User: A tryptophan on one of this target's strands lies against a cluster of side chains from the last helix of a 74-residue minibinder. The target is ribosomal protein S18-alanine N-acetyltransferase from the Nitrospinae/Tectomicrobia group.

Target sequence: MTGAAGTEGSGGPEGSPAKEAPPGLRLRPMRREDIPAVAAIERLSFSLPWSEAAFRRELEEVSHSHLLIVEGPPLQEGGGGAVLGYACWWEVTEECHITDFAVAPAARRRGIGEFLLQGLLEEARKRGMVRATLEVRIGNEAAIGLYEKWGFKSIAMRRRYYPDNDEDALVMWKESL

Starting binder: MIFRRLGFRDVFPPELYERARQVLREAEKLPSPEERLRYIAQHMSETRDISIEAYLFYKDVYFYLRAKYYEERE

Modelled complex:
């Protein structure tokens, strides 16, 4: 499982105040019609991508699974905006398990990952989650940096976790939402 | 049965495998995938502050069962 490796942008190099997300962004539940765009980003972002069928099953058949979209400003009046990022998280007792997290390549380094993560954690809290966890490739410094900024800490390492290149994963916990 | 087919990269103590077999047999008595997964998740949560190793083990069991129930189908 590739997790959120290599899919996330972060703030500027100085650790300066996070750049504000572009105006007009909206965080919302994923819908069936988003799946082709989500799957396209997934194929560009992960070595073992979920299929469109897998996204559809997750969306429609798994009640403890929550899928979110970051949508940009409408491209046409009355229409929807582009899918700029998405995430999947699972309710596992009182824990939010982030299982997929991606920002479209063209939208990276614009604060969209931070917007998505902040909104995901707020929704998880509203649904009664009290902690969050994820796995991330040890070499994904940008994602690790973002997660650390939002209170995740590494608590364990899983050796040879990712089957494509035997990369280790960090297991990260956020103890309070 | 299920543990030698899980594709685990970590090796866990034998006593965890024995306890997991019992837990899985109890879960099989429940009527739905959701109830079975919640039962496993309870064991995972209960070990969190006792043994990170056991927590991660039950998380792998949870992921395996979830893939079996929801993610293996085209």
């Amino acid at each position: 499982m590739t997790g959120a490796a290599g899919t996330e942008g972060s703030g500027g190099p100085e650790g300066s105040p996070a750049k504000e997300a572009p105006p007009g962004l909206r965080l919302r539940p994923m819908r069936r019609e988003d799946i082709p765009a989500v799957a396209a980003i997934e194929r560009l972002s992960f070595s073992l991508p979920w299929s469109e069928a897998a996204f559809r099953r997750e969306l429609e058949e798994v009640s403890h699974s929550h899928l979110l979209i970051v949508e940009g400003p409408p491209l046409q009046e009355g229409g929807g905006g582009a899918v700029l990022g998405y995430a999947c998280w699972w309710e596992v007792t009182e824990e939010c398990h982030i299982t997929d997290f991606a920002v479209a390549p063209a939208a990276r380094r614009r604060g969209i990952g931070e917007f998505l993560l902040q909104g995901l954690l707020e929704e998880a809290r509203k649904r009664g989650m009290v902690r969050a966890t994820l796995e991330v490739r040890i070499g994904n410094e940008a994602a690790i940096g973002l997660y650390e900024k939002w209170g995740f800490k590494s608590i364990a390492m899983r050796r040879r976790y990712y089957p494509d290149n035997d990369e280790d994963a960090l297991v990260m916990w956020k103890e309070s939402l | 049965m299920i543990f030698r087919r899980l594709g685990f990269r970590d090796v866990f103590p034998p006593e965890l495998y024995e306890r997991a077999r019992q837990v899985l047999r109890e879960a099989e008595k429940l009527p739905s995938p959701e109830e079975r997964l919640r039962y496993i998740a309870q064991h995972m949560s209960e070990t969190r502050d006792i043994s990170i190793e056991a927590y991660l083990f039950y998380k792998d069991v949870y992921f395996y069962l979830r893939a079996k129930y929801y993610e293996e189908r085209e």

How are the mutants judged?

Expert: Each is compared with the working design, the best so far. Every complex is a computed model, and every binding outcome is a prediction drawn from it, not a measurement.

User: What does K59Q+F63G do in the binder's helix 3?

Expert: It is predicted to be tolerated, without displacing the starting design. Q59 trades lysine's salt bridge with target E135 for hydrogen bonds to H97, E135 and R158, and still rests against H97. Glycine gives up packing on that tryptophan, target W90. The two effects could offset each other.

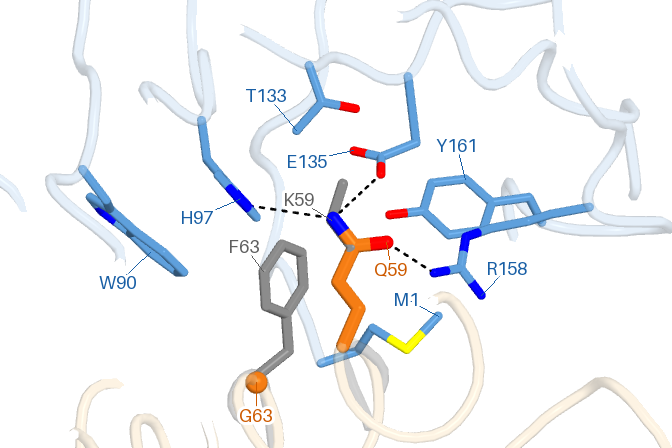
K59Q+F63G near target W90, H97, E135 and R158, with old side chains gray, new ones orange and target residues blue. Only one of the repeated predictions is pictured each time, with dashes for its possible hydrogen bonds; the text goes by what most predictions agree on, which may be fewer bonds.

User: And I2P+R66H?

Expert: Predicted affinity increases, making this the working design. Position 2, in the N-terminal loop, has no lasting contact either way. In helix 3, H66 replaces a salt bridge to target E58 with a hydrogen bond, loses the bond to H64, and lies against V62 as well as W90. A compact ring may suit that patch, but neither replacement can be credited alone.

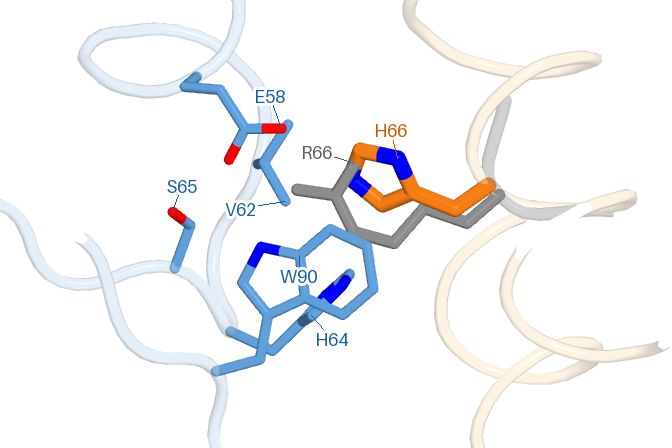
R66H beside target E58, V62, H64 and W90.

User: What about K59H?

Expert: It is computed to be unfavorable. Histidine hydrogen-bonds to target E135 and R158 but loses the salt bridge and the contact with H97. Since glutamine keeps its hold on H97, reaching that residue may matter more than charge.

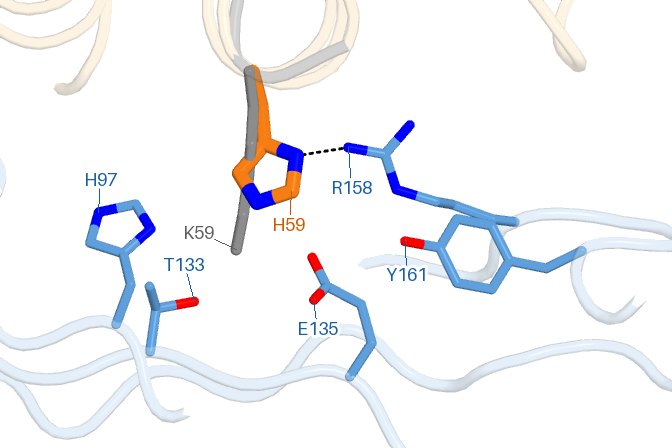
K59H among target H97, E135 and R158.

User: S45T, in helix 2?

Expert: Predicted affinity is essentially unchanged, so serine stays. It only grazes target T93, whereas threonine's extra methyl group comes with packing against T93 and E95. Elsewhere, binder H66 loses its hydrogen bond to target E58.

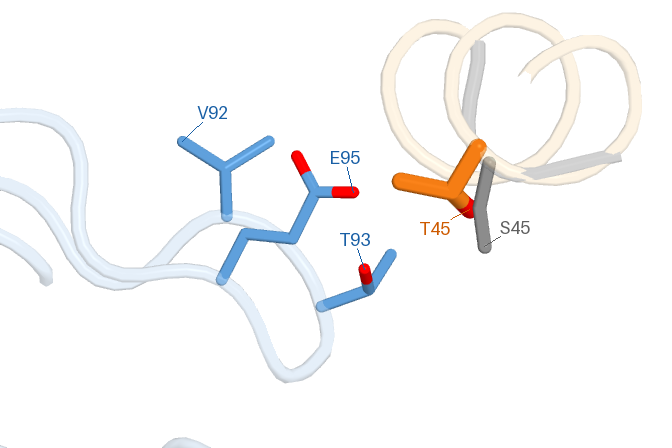
S45T next to target V92, T93 and E95.

User: R4G+R5K, in the N-terminal loop?

Expert: The mutant is level by the score and is not kept. Binder R4 only brushes target L48 and P163 here, while R5 hydrogen-bonds and packs with Y161. Neither new residue finds a stable partner, and the binder shifts position.

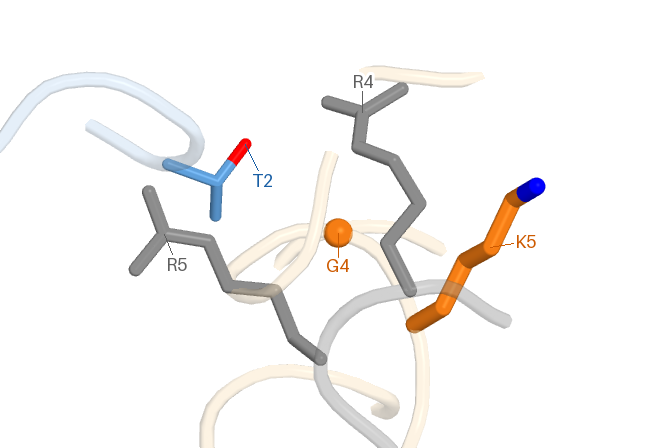
R4G+R5K near target T2, with the old binder superposed on the new pose.

User: E71R, at the end of helix 3?

Expert: This is predicted to be advantageous and is carried forward. The glutamate has only a backbone hydrogen bond with target R57. Arginine lies against W50 and A54 and forms a salt bridge with E58, so reversing the charge probably suits this acidic neighbor.

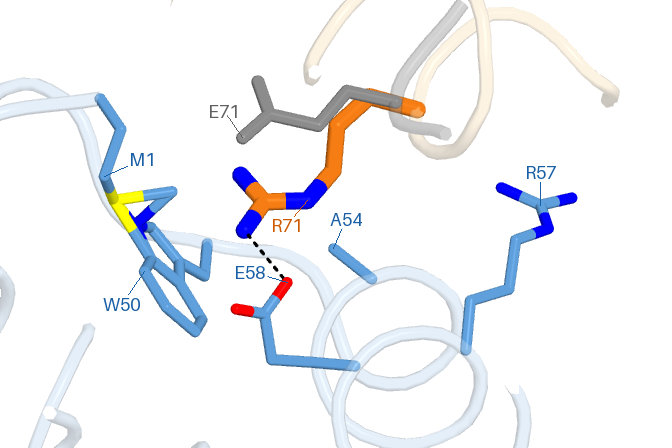
E71R with target W50, A54, R57 and E58.

User: How does F3R+R5K fare?

Expert: It is superior by the score and becomes the working design. F3 has no steady partner, but R3 packs against target Y161 and makes a backbone hydrogen bond with it, despite the nearby positive R158. Position 5 moves from target M1 to P163.

The binder's own M1 now settles against target F46 and D100 and pairs backbones with E135. In this design, binder R4 also forms salt bridges with target E42 and D100. The benefit may come from reseating the whole loop.

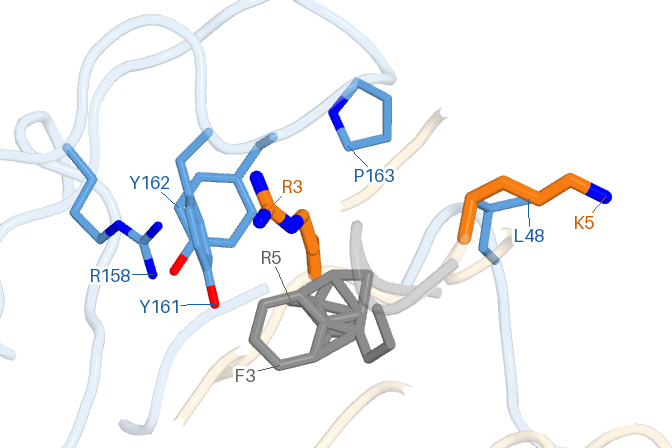
F3R+R5K near target R158, Y161 and P163, with the old binder overlaid on the new pose.

User: Q42E+L56Q, in helices 2 and 3?

Expert: Predicted affinity decreases. Binder position 42 hardly reaches target T93 in either form. L56 packs against target R158 and V171, while the polar glutamine keeps only R158. Binder M1 also loses its hold, although R3 gains salt bridges with target E42 and D100.

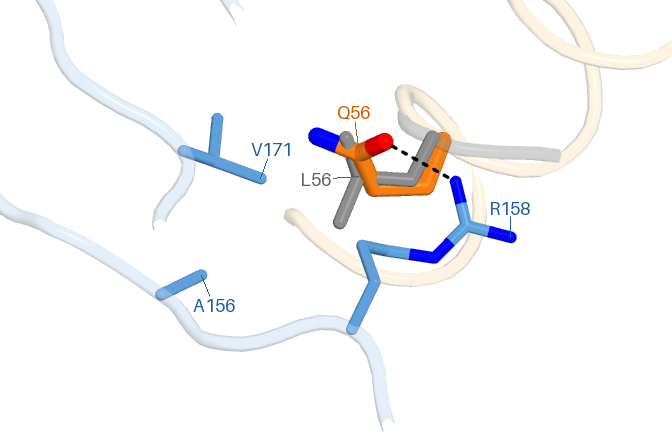
L56Q beside target A156, R158 and V171.

User: K5Y, back in the loop?

Expert: That replacement is predicted to be damaging. Lysine lies against target P163, while tyrosine finds no lasting contact. The rigid ring may fit there less easily than a flexible chain.

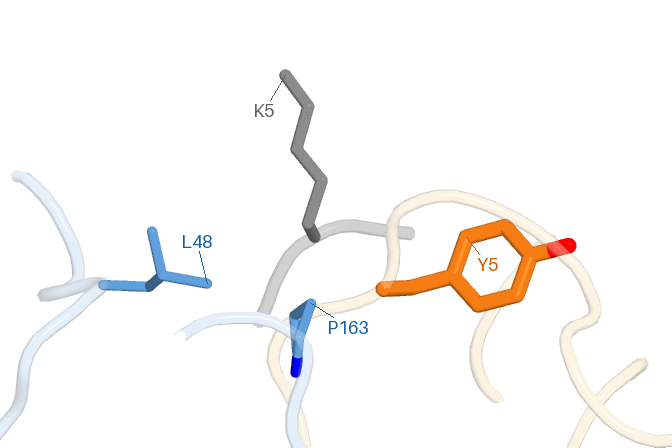
K5Y near target L48 and P163.

User: What happens with R4G+K59V?

Expert: Predicted affinity decreases sharply. Glycine erases R4's salt bridges with target E42 and D100, its packing on F46, L48 and W50, and its hydrogen bond to the L48 backbone. Short, nonpolar V59 scarcely reaches target H97 or E135. Binder M1 loses contacts too, so both the loop and helix 3 give up anchors.

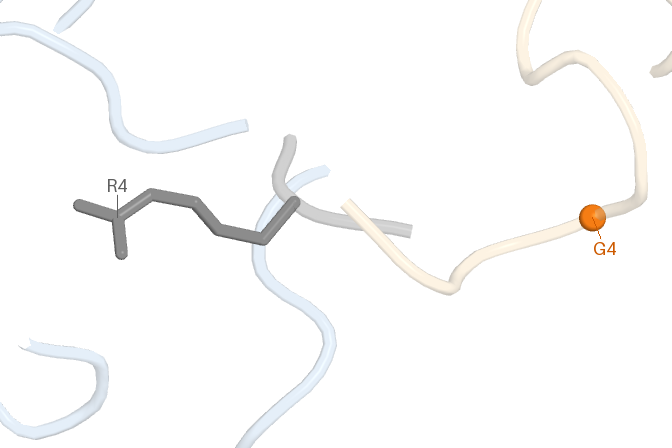
R4G, with the old binder laid over the new pose and no target residue near enough to draw.

User: Y55W+F63Y, both in helix 3?

Expert: The pair is inferior by the score. W55 retains tyrosine's contacts with target E95 and W173 and adds T133 and V171. Y63 stays on W90 and hydrogen-bonds to H97. However, the binder shifts and its M1 comes loose, which may outweigh those additions.

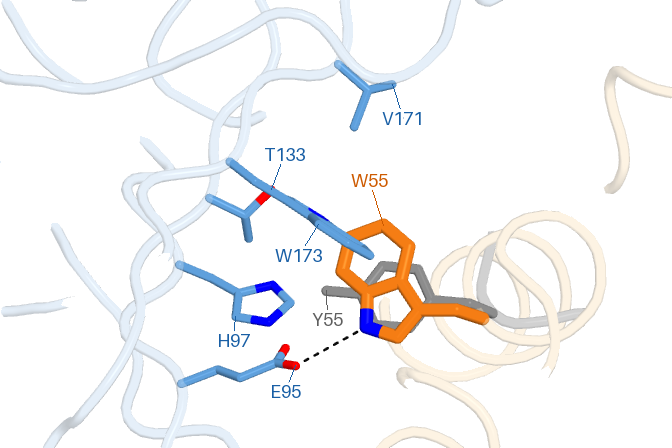
Y55W among target E95, T133, V171 and W173.

User: And L56Q alone?

Expert: It is computed to be unfavorable. Packing on target V171 disappears again, along with binder M1's contacts. Q42E is therefore not needed for a predicted loss, and the valine seems to prefer a hydrophobic partner.

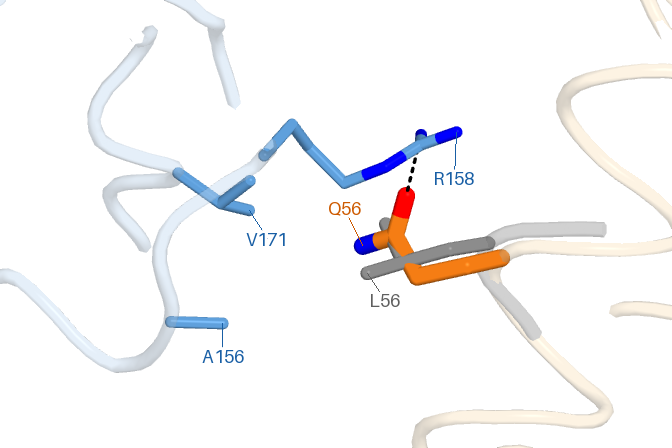
L56Q near target R158 and V171.

User: Y62F+R71H, along helix 3?

Expert: The pair is predicted to be tolerated, and the working design stands. Without the hydroxyl, F62 packs against target H64 instead of hydrogen-bonding to it, and stays on W90 and V92. H71 keeps target W50, loses the backbone bond with R57, and adds A54 and a hydrogen bond to E58. The new contacts plausibly stand in for the old.

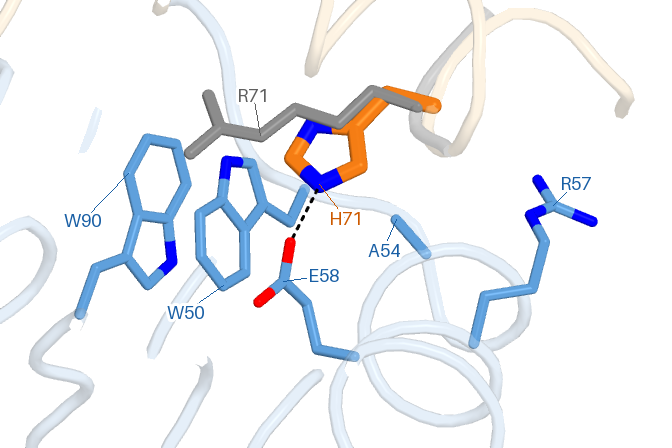
R71H with target W50, A54, R57 and E58.

User: What does R4G do by itself?

Expert: Predicted affinity decreases, though less than with K59V included, which suggests that valine adds its own penalty. The arginine's salt bridges and packing vanish, and binder M1 loses target F46 and E135. The earlier tolerance of R4G+R5K probably reflects a loop in which R4 was not yet engaged.

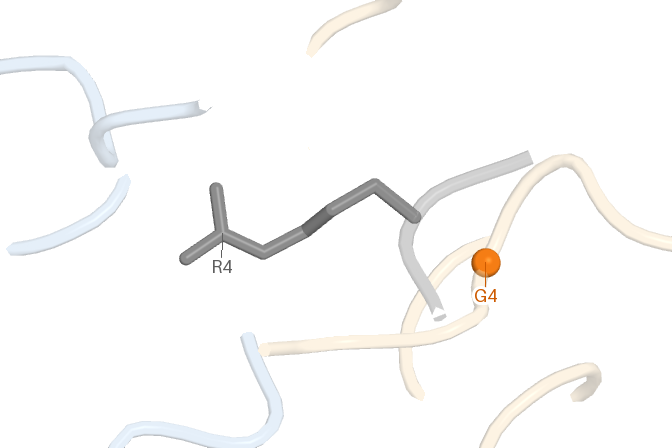
R4G with the old binder superposed on the new pose and no target residue in drawing range.

User: And F63Y by itself?

Expert: It is inferior by the score. Tyrosine keeps target W90, adds packing on H97 and T99, and hydrogen-bonds to H97, so its own contacts do not explain the result. Binder M1 loses target D100 and E135, hinting that the hydroxyl disturbs the loop's seating.

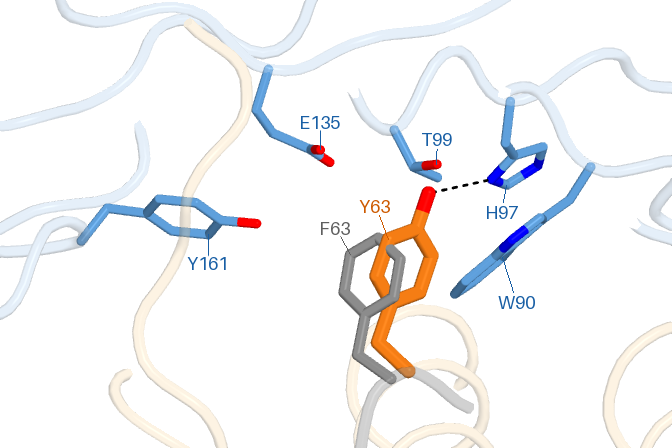
F63Y among target W90, H97 and T99.

User: R4M, in the loop?

Expert: It is predicted to be damaging. Methionine is long but uncharged, and it keeps neither the salt bridges with target E42 and D100 nor the packing on F46, L48 and W50. Arginine's charged tip likely holds the rest of its side chain in place.

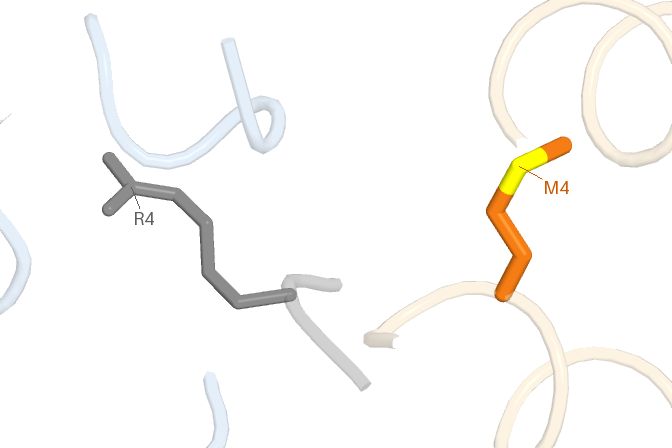
R4M with the old binder overlaid on the new pose and no target residue close enough to show.

User: Which design comes out best overall?

Expert: The one carrying I2P+F3R+R5K+R66H+E71R. Its predicted affinity is far above the start's, and its interface is modeled with confidence.

Final binder: MPRRKLGFRDVFPPELYERARQVLREAEKLPSPEERLRYIAQHMSETRDISIEAYLFYKDVYFYLHAKYYRERE

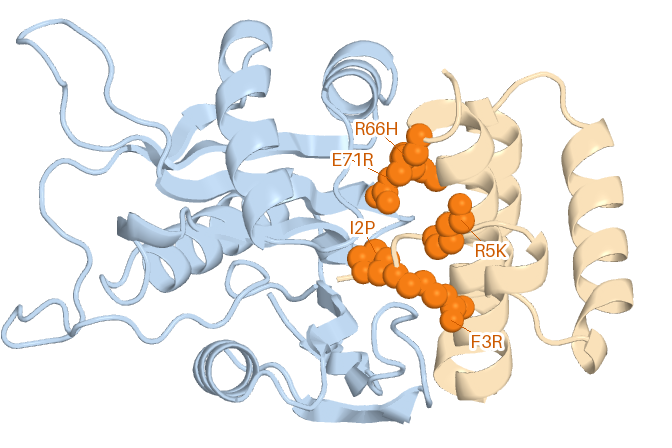
The final complex, with the target pale blue, the binder pale orange and side chains that differ from the start as orange spheres.

User: So what does this target want from a binder?

Expert: The predictions favor a seated N-terminal loop and a well-matched helix 3. In the loop, that means arginine at 4 for target E42 and D100, with M1 against F46, R3 against Y161 and K5 against P163.

Along helix 3, they favor hydrophobic L56 for target V171, a long polar residue at 59 reaching H97 and E135, and arginine over glutamate at 71, near W50 and E58. An aromatic ring at 62, F63 and H66 cover target W90. Binder R48 and Y55 engage target E95 and W173, and D60 pairs with R158, although R48 and D60 are never varied.

Once the loop is seated, the predictions argue against glycine or methionine at 4, tyrosine at 5 or 63, and glutamine at 56. They also disfavor histidine, and probably valine, at 59. Extra local contacts bring no predicted gain in the mutants where binder M1 loses its hold.